# Reading an antibody interface on a glyoxalase-like domain

A glutamate sits in a loop of our target, flanked by an aspartate and a threonine. What should an antibody offer such a surface? The target is a glyoxalase/bleomycin resistance-like N-terminal domain-containing protein from Pseudomonadota, and the binder is an antibody Fv.

Target: MTRMIFVNMPVTDLGASMAFYQALGFENNPTFTDETAACMVWSETISVMLLTHDKWRTFTSRPIPPATPVR

Starting design: VH: EVQLVESGGGLVKPGGSLRLSCAASGFTFSDHRMHWVRQAPGKGLEWVSSIGPDGSTTYYADSVKGRFTISRDNSGNSLFLQMNSLRVEDTAVYYCARLVEIEFGGFLVSVLANWGQGTLVTVSS VL: QSVLTQTPSASGTPGQRVTISCSGSRSDFKSRSIYWFQQFPGAAPQLLIYRNDERPSGVPARFSGSKSDTSASLAISGLRSEDEAHYYCAAYDHSINGYVFGGGTKVTVL

The two are predicted to dock like this:
Amino acid sequence: MTRMIFVNMPVTDLGASMAFYQALGFENNPTFTDETAACMVWSETISVMLLTHDKWRTFTSRPIPPATPVR
Amino acid sequence: EVQLVESGGGLVKPGGSLRLSCAASGFTFSDHRMHWVRQAPGKGLEWVSSIGPDGSTTYYADSVKGRFTISRDNSGNSLFLQMNSLRVEDTAVYYCARLVEIEFGGFLVSVLANWGQGTLVTVSS
Amino acid sequence: QSVLTQTPSASGTPGQRVTISCSGSRSDFKSRSIYWFQQFPGAAPQLLIYRNDERPSGVPARFSGSKSDTSASLAISGLRSEDEAHYYCAAYDHSINGYVFGGGTKVTVL
């Protein structure tokens, strides 16, 4: 099993932060990128999740996923 | 039952002002980003503005910056759009829309899933 | 500023498959997630597809989405008269911190 690391980072301006990480050589993964979160990929096993402050707040109160999640 | 009900539309002359309201019910209003989206008669959808859950983060389309102000009253479950210096091209149905989180594969993804029925703003001399 | 381009119309007879396209004018299109909205005359838009190909609860399986690096598609299989509506693609544009909509496609059922 390959270990994956997702580093979650709250940011004030998601678009500006995405541009900053792209300039450093990260690539955006659109599968996990929306209005509140951007997945920026460094390697096959290392990614940074850039999160708006509102999205960041949800990580301490996140509900348990349903038994039959949408794929 | 989620409901979003817009009000405050009407006829106004160019250069005038109008304030739109959106009454929210059926969900915890203060947990959600809210958007205004407009549609000119016979035309497509155009995003106007958004506001974060606590009201501190706002964004505007270039076409309305400096003229429109989005705000919210979380204790009154209401979203507002103050429209100043109105132009004929601001004529549209204005929709209030809610950013909803949907469970996907152990993640929460955000989608613009709930829309009101809209309120018509007509800017005409 | 981003532009999403849709063909203005499409048509089919009941039972046929209709495909609607949406393409971006900028190179960052491949990094965008595409939404589709259905709008009946006189009504508000309704979310039909999110994340390129996911259906929210209550949307029939005959609606399907797909996306490549340069375009996105909505397919309606088994076309029905109640599918006659306008269809809009949309994406969130992080450079403006807002949504961009396509011009819409009117689907006519003959």

HC and LC mark the binder's heavy and light chains, each numbered sequentially. Every structure and change in binding here comes from computation, not experiment.

## CDR-H2, CDR-H1 and CDR-L1

Problem: Which binds more tightly, the HC P53Q variant or the starting design?

Solution: The variant is predicted to, and it becomes the current lead. The start cannot be placed reliably on the target, whereas HC Q53, in CDR-H2, rests against target D54. Glutamine's reach, or release from proline's rigid ring, may help.

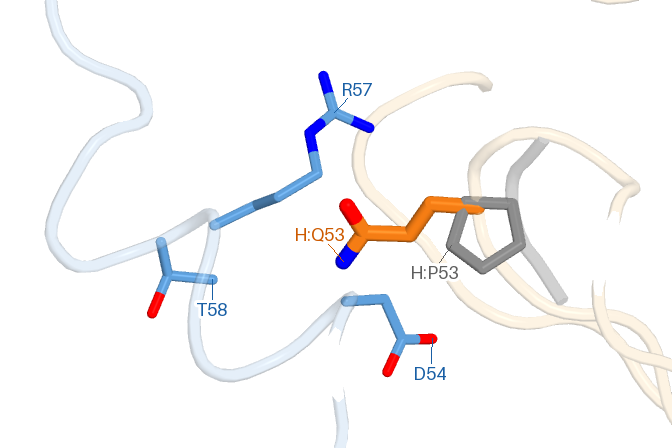
HC P53Q with target D54, R57 and T58; close-ups show the old side chain gray, the new orange and target residues blue. Only one of the repeated predictions is pictured each time, with dashes for its possible hydrogen bonds; the text goes by what most predictions agree on, which may be fewer bonds.

Problem: How would LC S31N change engagement with the target?

Solution: Predicted engagement stays similar, so the current lead stands. In CDR-L1, serine lies against target N28, while asparagine only grazes Q22, N28 and P30.

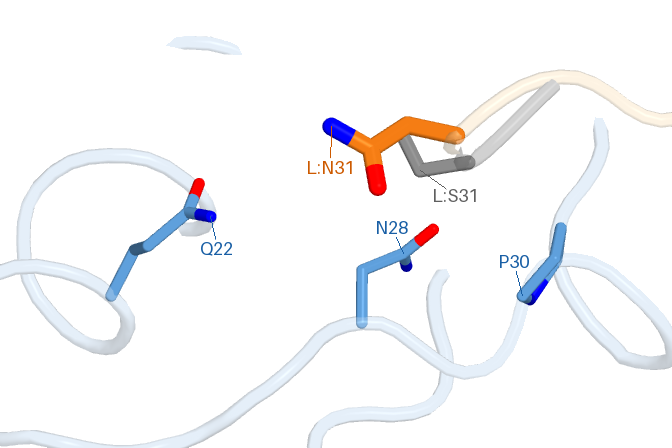
LC S31N with target Q22, N28 and P30.

Problem: Should we worry about combining HC R33L, LC S31N and LC R32L?

Solution: No, predicted binding improves, and all three carry forward. In CDR-H1, HC 33 trades salt bridges with target E35 and D54 for packing against T36 and D54. LC N31 still meets target N28, and LC 32 loses its faint touch on P30. Elsewhere, HC Q53 gains a backbone hydrogen bond to target D54 and HC F104 meets T31, while HC E101 leaves K55. No single edit can claim the gain.

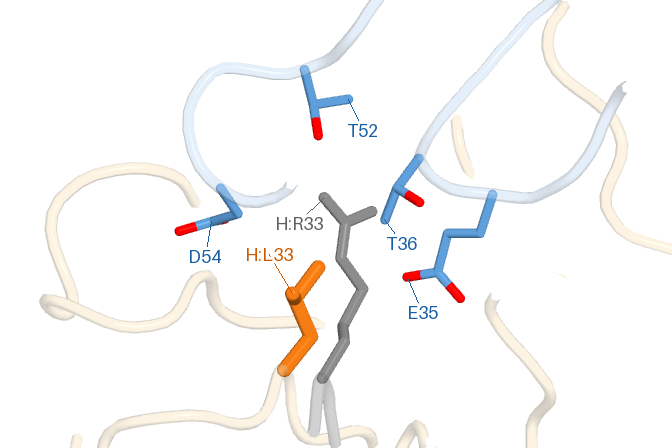
HC R33L with target E35, T36, T52 and D54.

## The framework and the third loops

Problem: Does LC Y50N hold the target more tightly?

Solution: Seemingly not; predicted binding is far worse, with no dependable placement. This framework tyrosine has no steady target contact, so contacts cannot explain the loss. Perhaps its ring supports nearby loops.

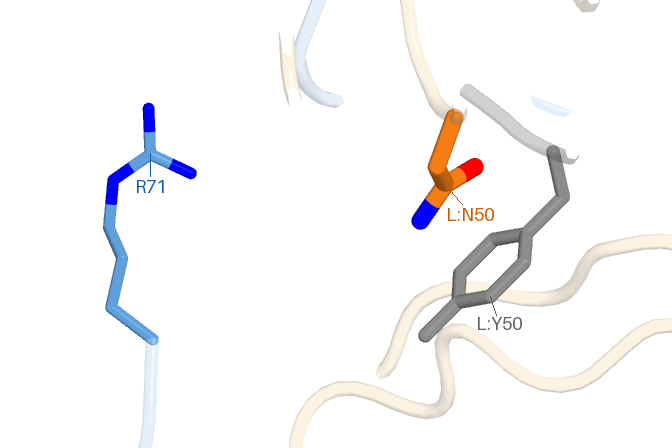
LC Y50N with target R71.

Problem: Compare the current lead with a variant carrying HC G52P, HC V109M and LC Y92L. Which binds more tightly?

Solution: The current lead, by a wide predicted margin; the variant finds no convincing fit. Beforehand, HC G52 brushes target D54, HC V109 brushes D34 and K55, and LC Y92 leans on E35. Proline might distort CDR-H2, or CDR-L3 might miss its ring, but we cannot separate the edits.

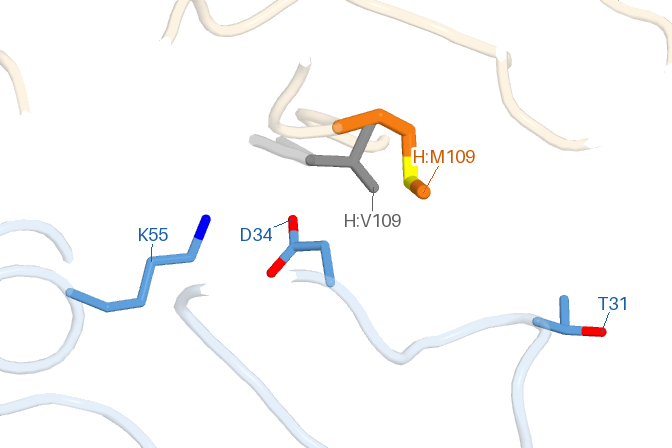
HC V109M with target T31, D34 and K55.

Problem: What would HC L99M do to engagement?

Solution: It weakens it in the model. This CDR-H3 position keeps its contact with target E35 and adds T36. However, E35 loses its hydrogen bond from HC H35 and gains one from LC Y35. Branched leucine may preserve a better arrangement around the glutamate.

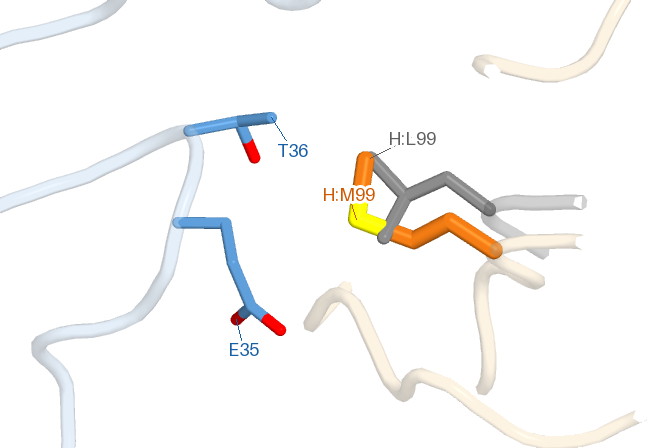
HC L99M with target E35 and T36.

Problem: Is there reason to fear HC L33I, Y59N and L99Q together?

Solution: Yes, predicted binding falls sharply and the placement becomes uncertain. In the current lead, HC L33 meets target T36 and D54, HC Y59 skims T12, and HC L99 meets E35. Both replacements at HC 99 appear in poorer variants, which suggests leucine suits it, though glutamine is not isolated here.

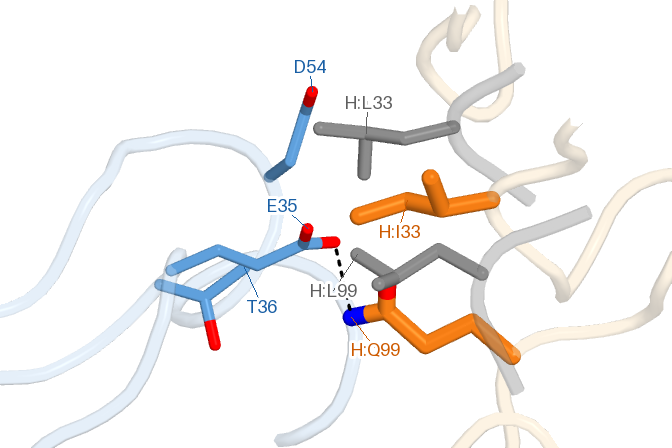
HC L33I and L99Q with target E35, T36 and D54.

Problem: Do HC L33Y, LC R51I and LC Y99V together tighten the grip?

Solution: Seemingly not; the modelled grip loosens greatly, leaving no trustworthy arrangement. LC R51, in CDR-L2, hydrogen-bonds to the backbone of target T31, and LC Y99, in CDR-L3, to E35. Isoleucine and valine side chains cannot make these bonds, and tyrosine might crowd HC 33 beside target T36 and D54. Any of these could matter.

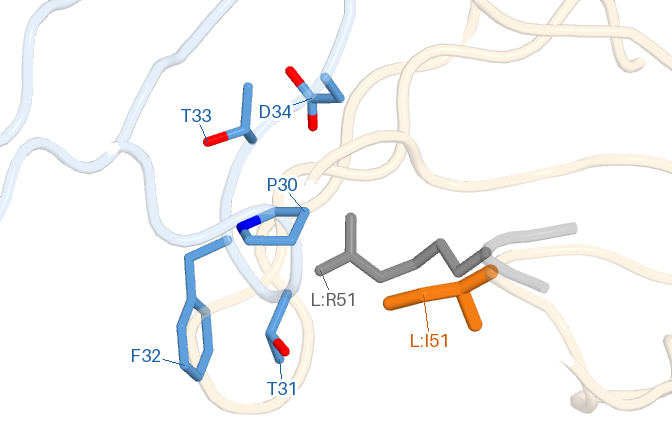
LC R51I laid onto the earlier design's pose, with target P30, T31, F32, T33 and D34.

Problem: Which binds more tightly, HC S110A or the current lead?

Solution: Neither; they look equivalent in prediction, and serine stays. Alanine gives up the hydrogen bond and packing with target T36, but rests against D34 and keeps the backbone bond to it. HC F104 also leaves target T31. The serine hydroxyl appears dispensable.

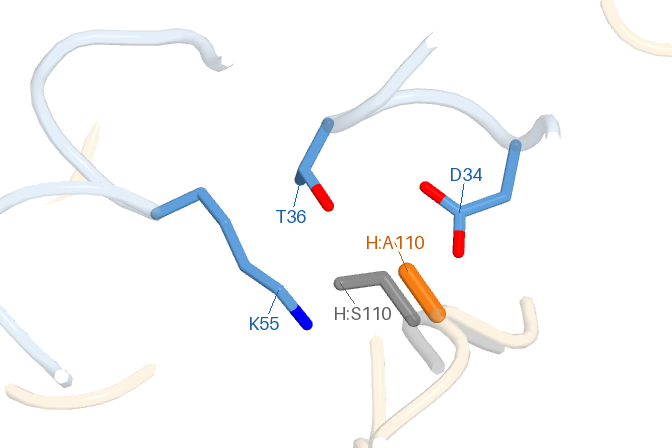
HC S110A with target D34, T36 and K55.

## The first and second loops and their neighbours

Problem: How would HC D54L affect engagement?

Solution: It is predicted to weaken it severely, with no reliable docking. This CDR-H2 aspartate only grazes the target's own D54, which explains little. Its charge may suit nearby target R57, or it may stabilise its loop.

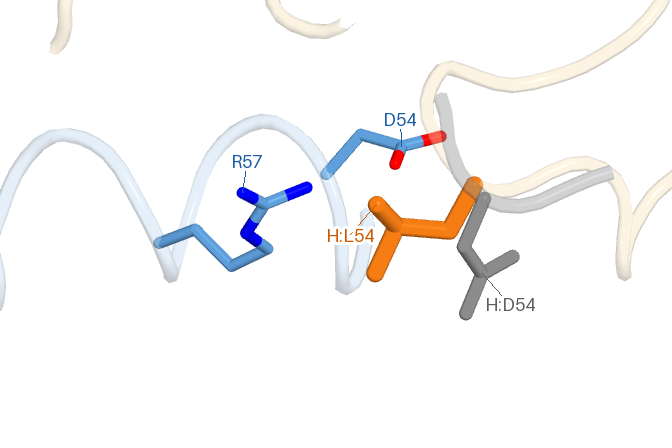
HC D54L laid onto the earlier design's pose, with target D54 and R57.

Problem: Should LC S33N worry us?

Solution: No, it should enhance binding, and it joins the current lead. Serine only skims target T33, whereas asparagine's longer amide hydrogen-bonds to the backbone of P30 and T33. LC R51 gains bonds to the same backbones, and LC N97 gains one to target D13. This network plausibly outweighs the packing lost between HC F104 and target T31 and F32, and between LC N31 and target N28.

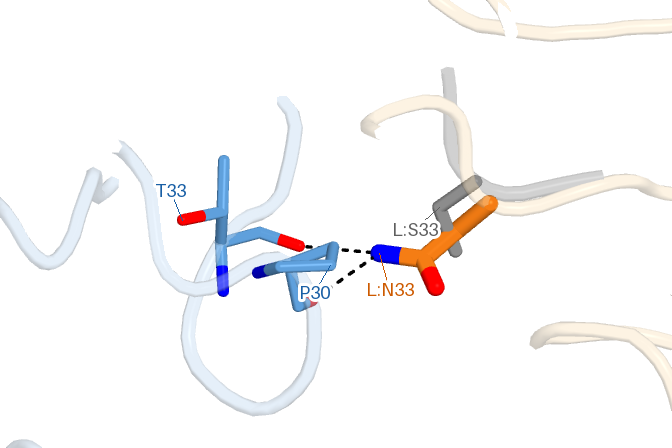
LC S33N with target P30 and T33.

Problem: Does a variant with HC L33N, HC Q53N and LC H94M hold on more tightly?

Solution: Seemingly not; it fares far worse in prediction and has no credible placement. HC L33 loses its nonpolar surface beside target T36 and D54, and HC Q53 is shortened beside D54. LC H94, in CDR-L3, lies against target L14 and M18 while hydrogen-bonding to the D34 backbone, a double role methionine probably cannot fill. The blame remains unassigned.

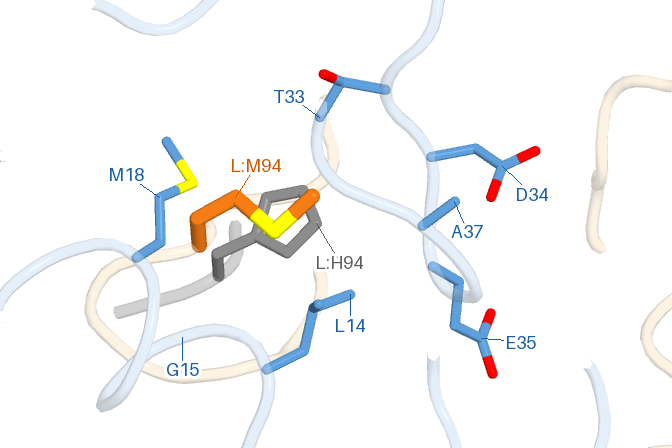
LC H94M with target L14, G15, M18, T33, D34, E35 and A37.

## CDR-H1, alone and with the third loops

Problem: Set HC L33R beside the current lead. Which binds more tightly?

Solution: Neither, by prediction, so leucine stays. Arginine exchanges packing against target T36 and D54 for packing, a salt bridge and a hydrogen bond to the backbone at E35. The two ways of filling this spot seem comparable.

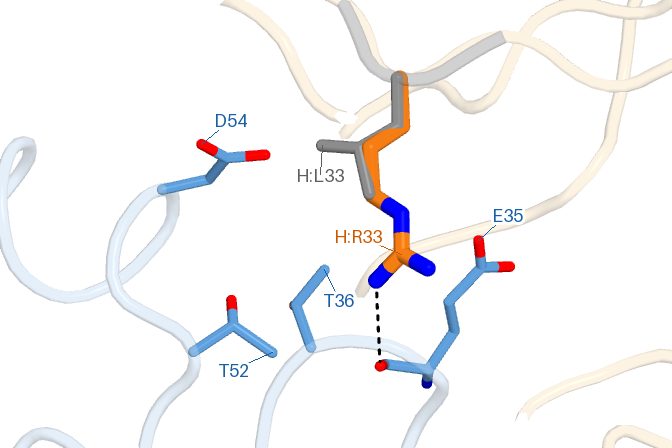
HC L33R with target E35, T36, T52 and D54.

Problem: How would HC L33R, G105R and V109M together change engagement?

Solution: They strengthen it in the model, and all three enter the current lead. HC R33 forms salt bridges with target E35 and D54. In CDR-H3, HC 105 goes from no steady contact to brushing target F32. Where HC V109 only grazes target D34, methionine stretches along F32, T33 and D34, and HC F104 regains T31. Since L33R alone changes little, the CDR-H3 edits probably contribute. Methionine's packing is an attractive explanation, but V109M also appears in an earlier, much poorer variant and is never tested alone.

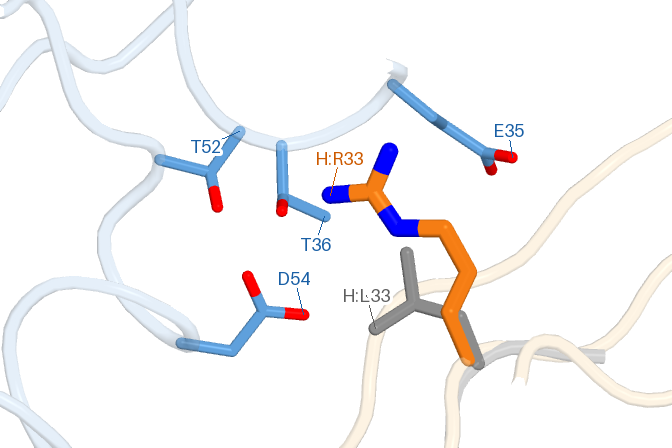
HC L33R with target E35, T36, T52 and D54.

Problem: Should we be uneasy about HC R33T, HC G106Y and LC H94D?

Solution: Yes, binding is predicted to worsen greatly, and the placement is no longer dependable. Threonine cannot keep HC R33's salt bridges with target E35 and D54. HC G106 has no steady contact, but tyrosine might strain CDR-H3. Aspartate at LC 94 would put negative charge by greasy target L14 and M18 and acidic D34. Each is a possible cause.

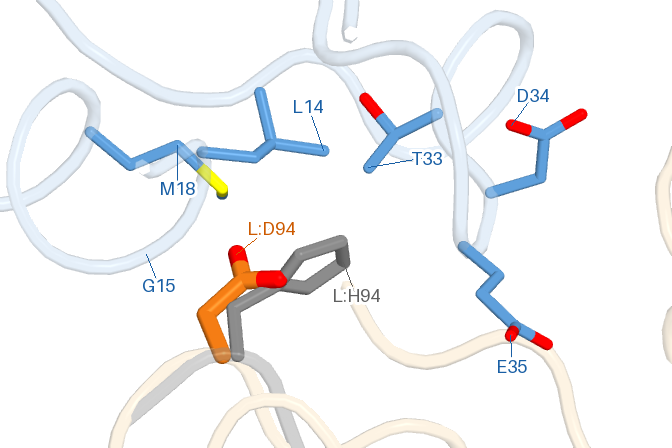
LC H94D laid onto the earlier design's pose, with target L14, G15, M18, T33, D34 and E35.

## What the target asks of a binder

The best design carries HC P53Q, G105R and V109M with LC S31N, R32L and S33N; HC 33 is back to arginine. Its predicted binding far exceeds the start's, and its modelled interface is moderately confident.

Final design: VH: EVQLVESGGGLVKPGGSLRLSCAASGFTFSDHRMHWVRQAPGKGLEWVSSIGQDGSTTYYADSVKGRFTISRDNSGNSLFLQMNSLRVEDTAVYYCARLVEIEFRGFLMSVLANWGQGTLVTVSS VL: QSVLTQTPSASGTPGQRVTISCSGSRSDFKNLNIYWFQQFPGAAPQLLIYRNDERPSGVPARFSGSKSDTSASLAISGLRSEDEAHYYCAAYDHSINGYVFGGGTKVTVL

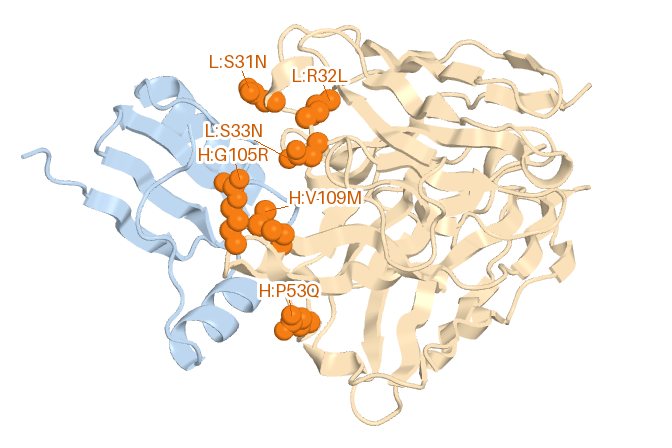
The final complex, target pale blue and binder pale orange, with side chains that differ from the start as orange spheres.

The predictions favor surrounding target E35 with hydrogen bonds from HC H35 and LC Y99 and packing from HC L99 and LC Y92. HC 33 accepts arginine or leucine.

Along the target loop from P30 to D34, they favor donors to the backbone at LC N33 and R51, with large nonpolar side chains at HC F104, F107 and M109. HC 110 can be serine or alanine. On the helices, HC Q53 meets target D54, acidic HC D54 and E101 pair with target R57 and K55, and LC H94 covers L14 and M18.

The predictions disfavor methionine at HC 99, leucine at HC 54 and asparagine at LC 50, although the last two replace residues with little contact at the time. Evidence from combined edits also argues, less firmly, against replacing LC R51, Y92, H94 or Y99.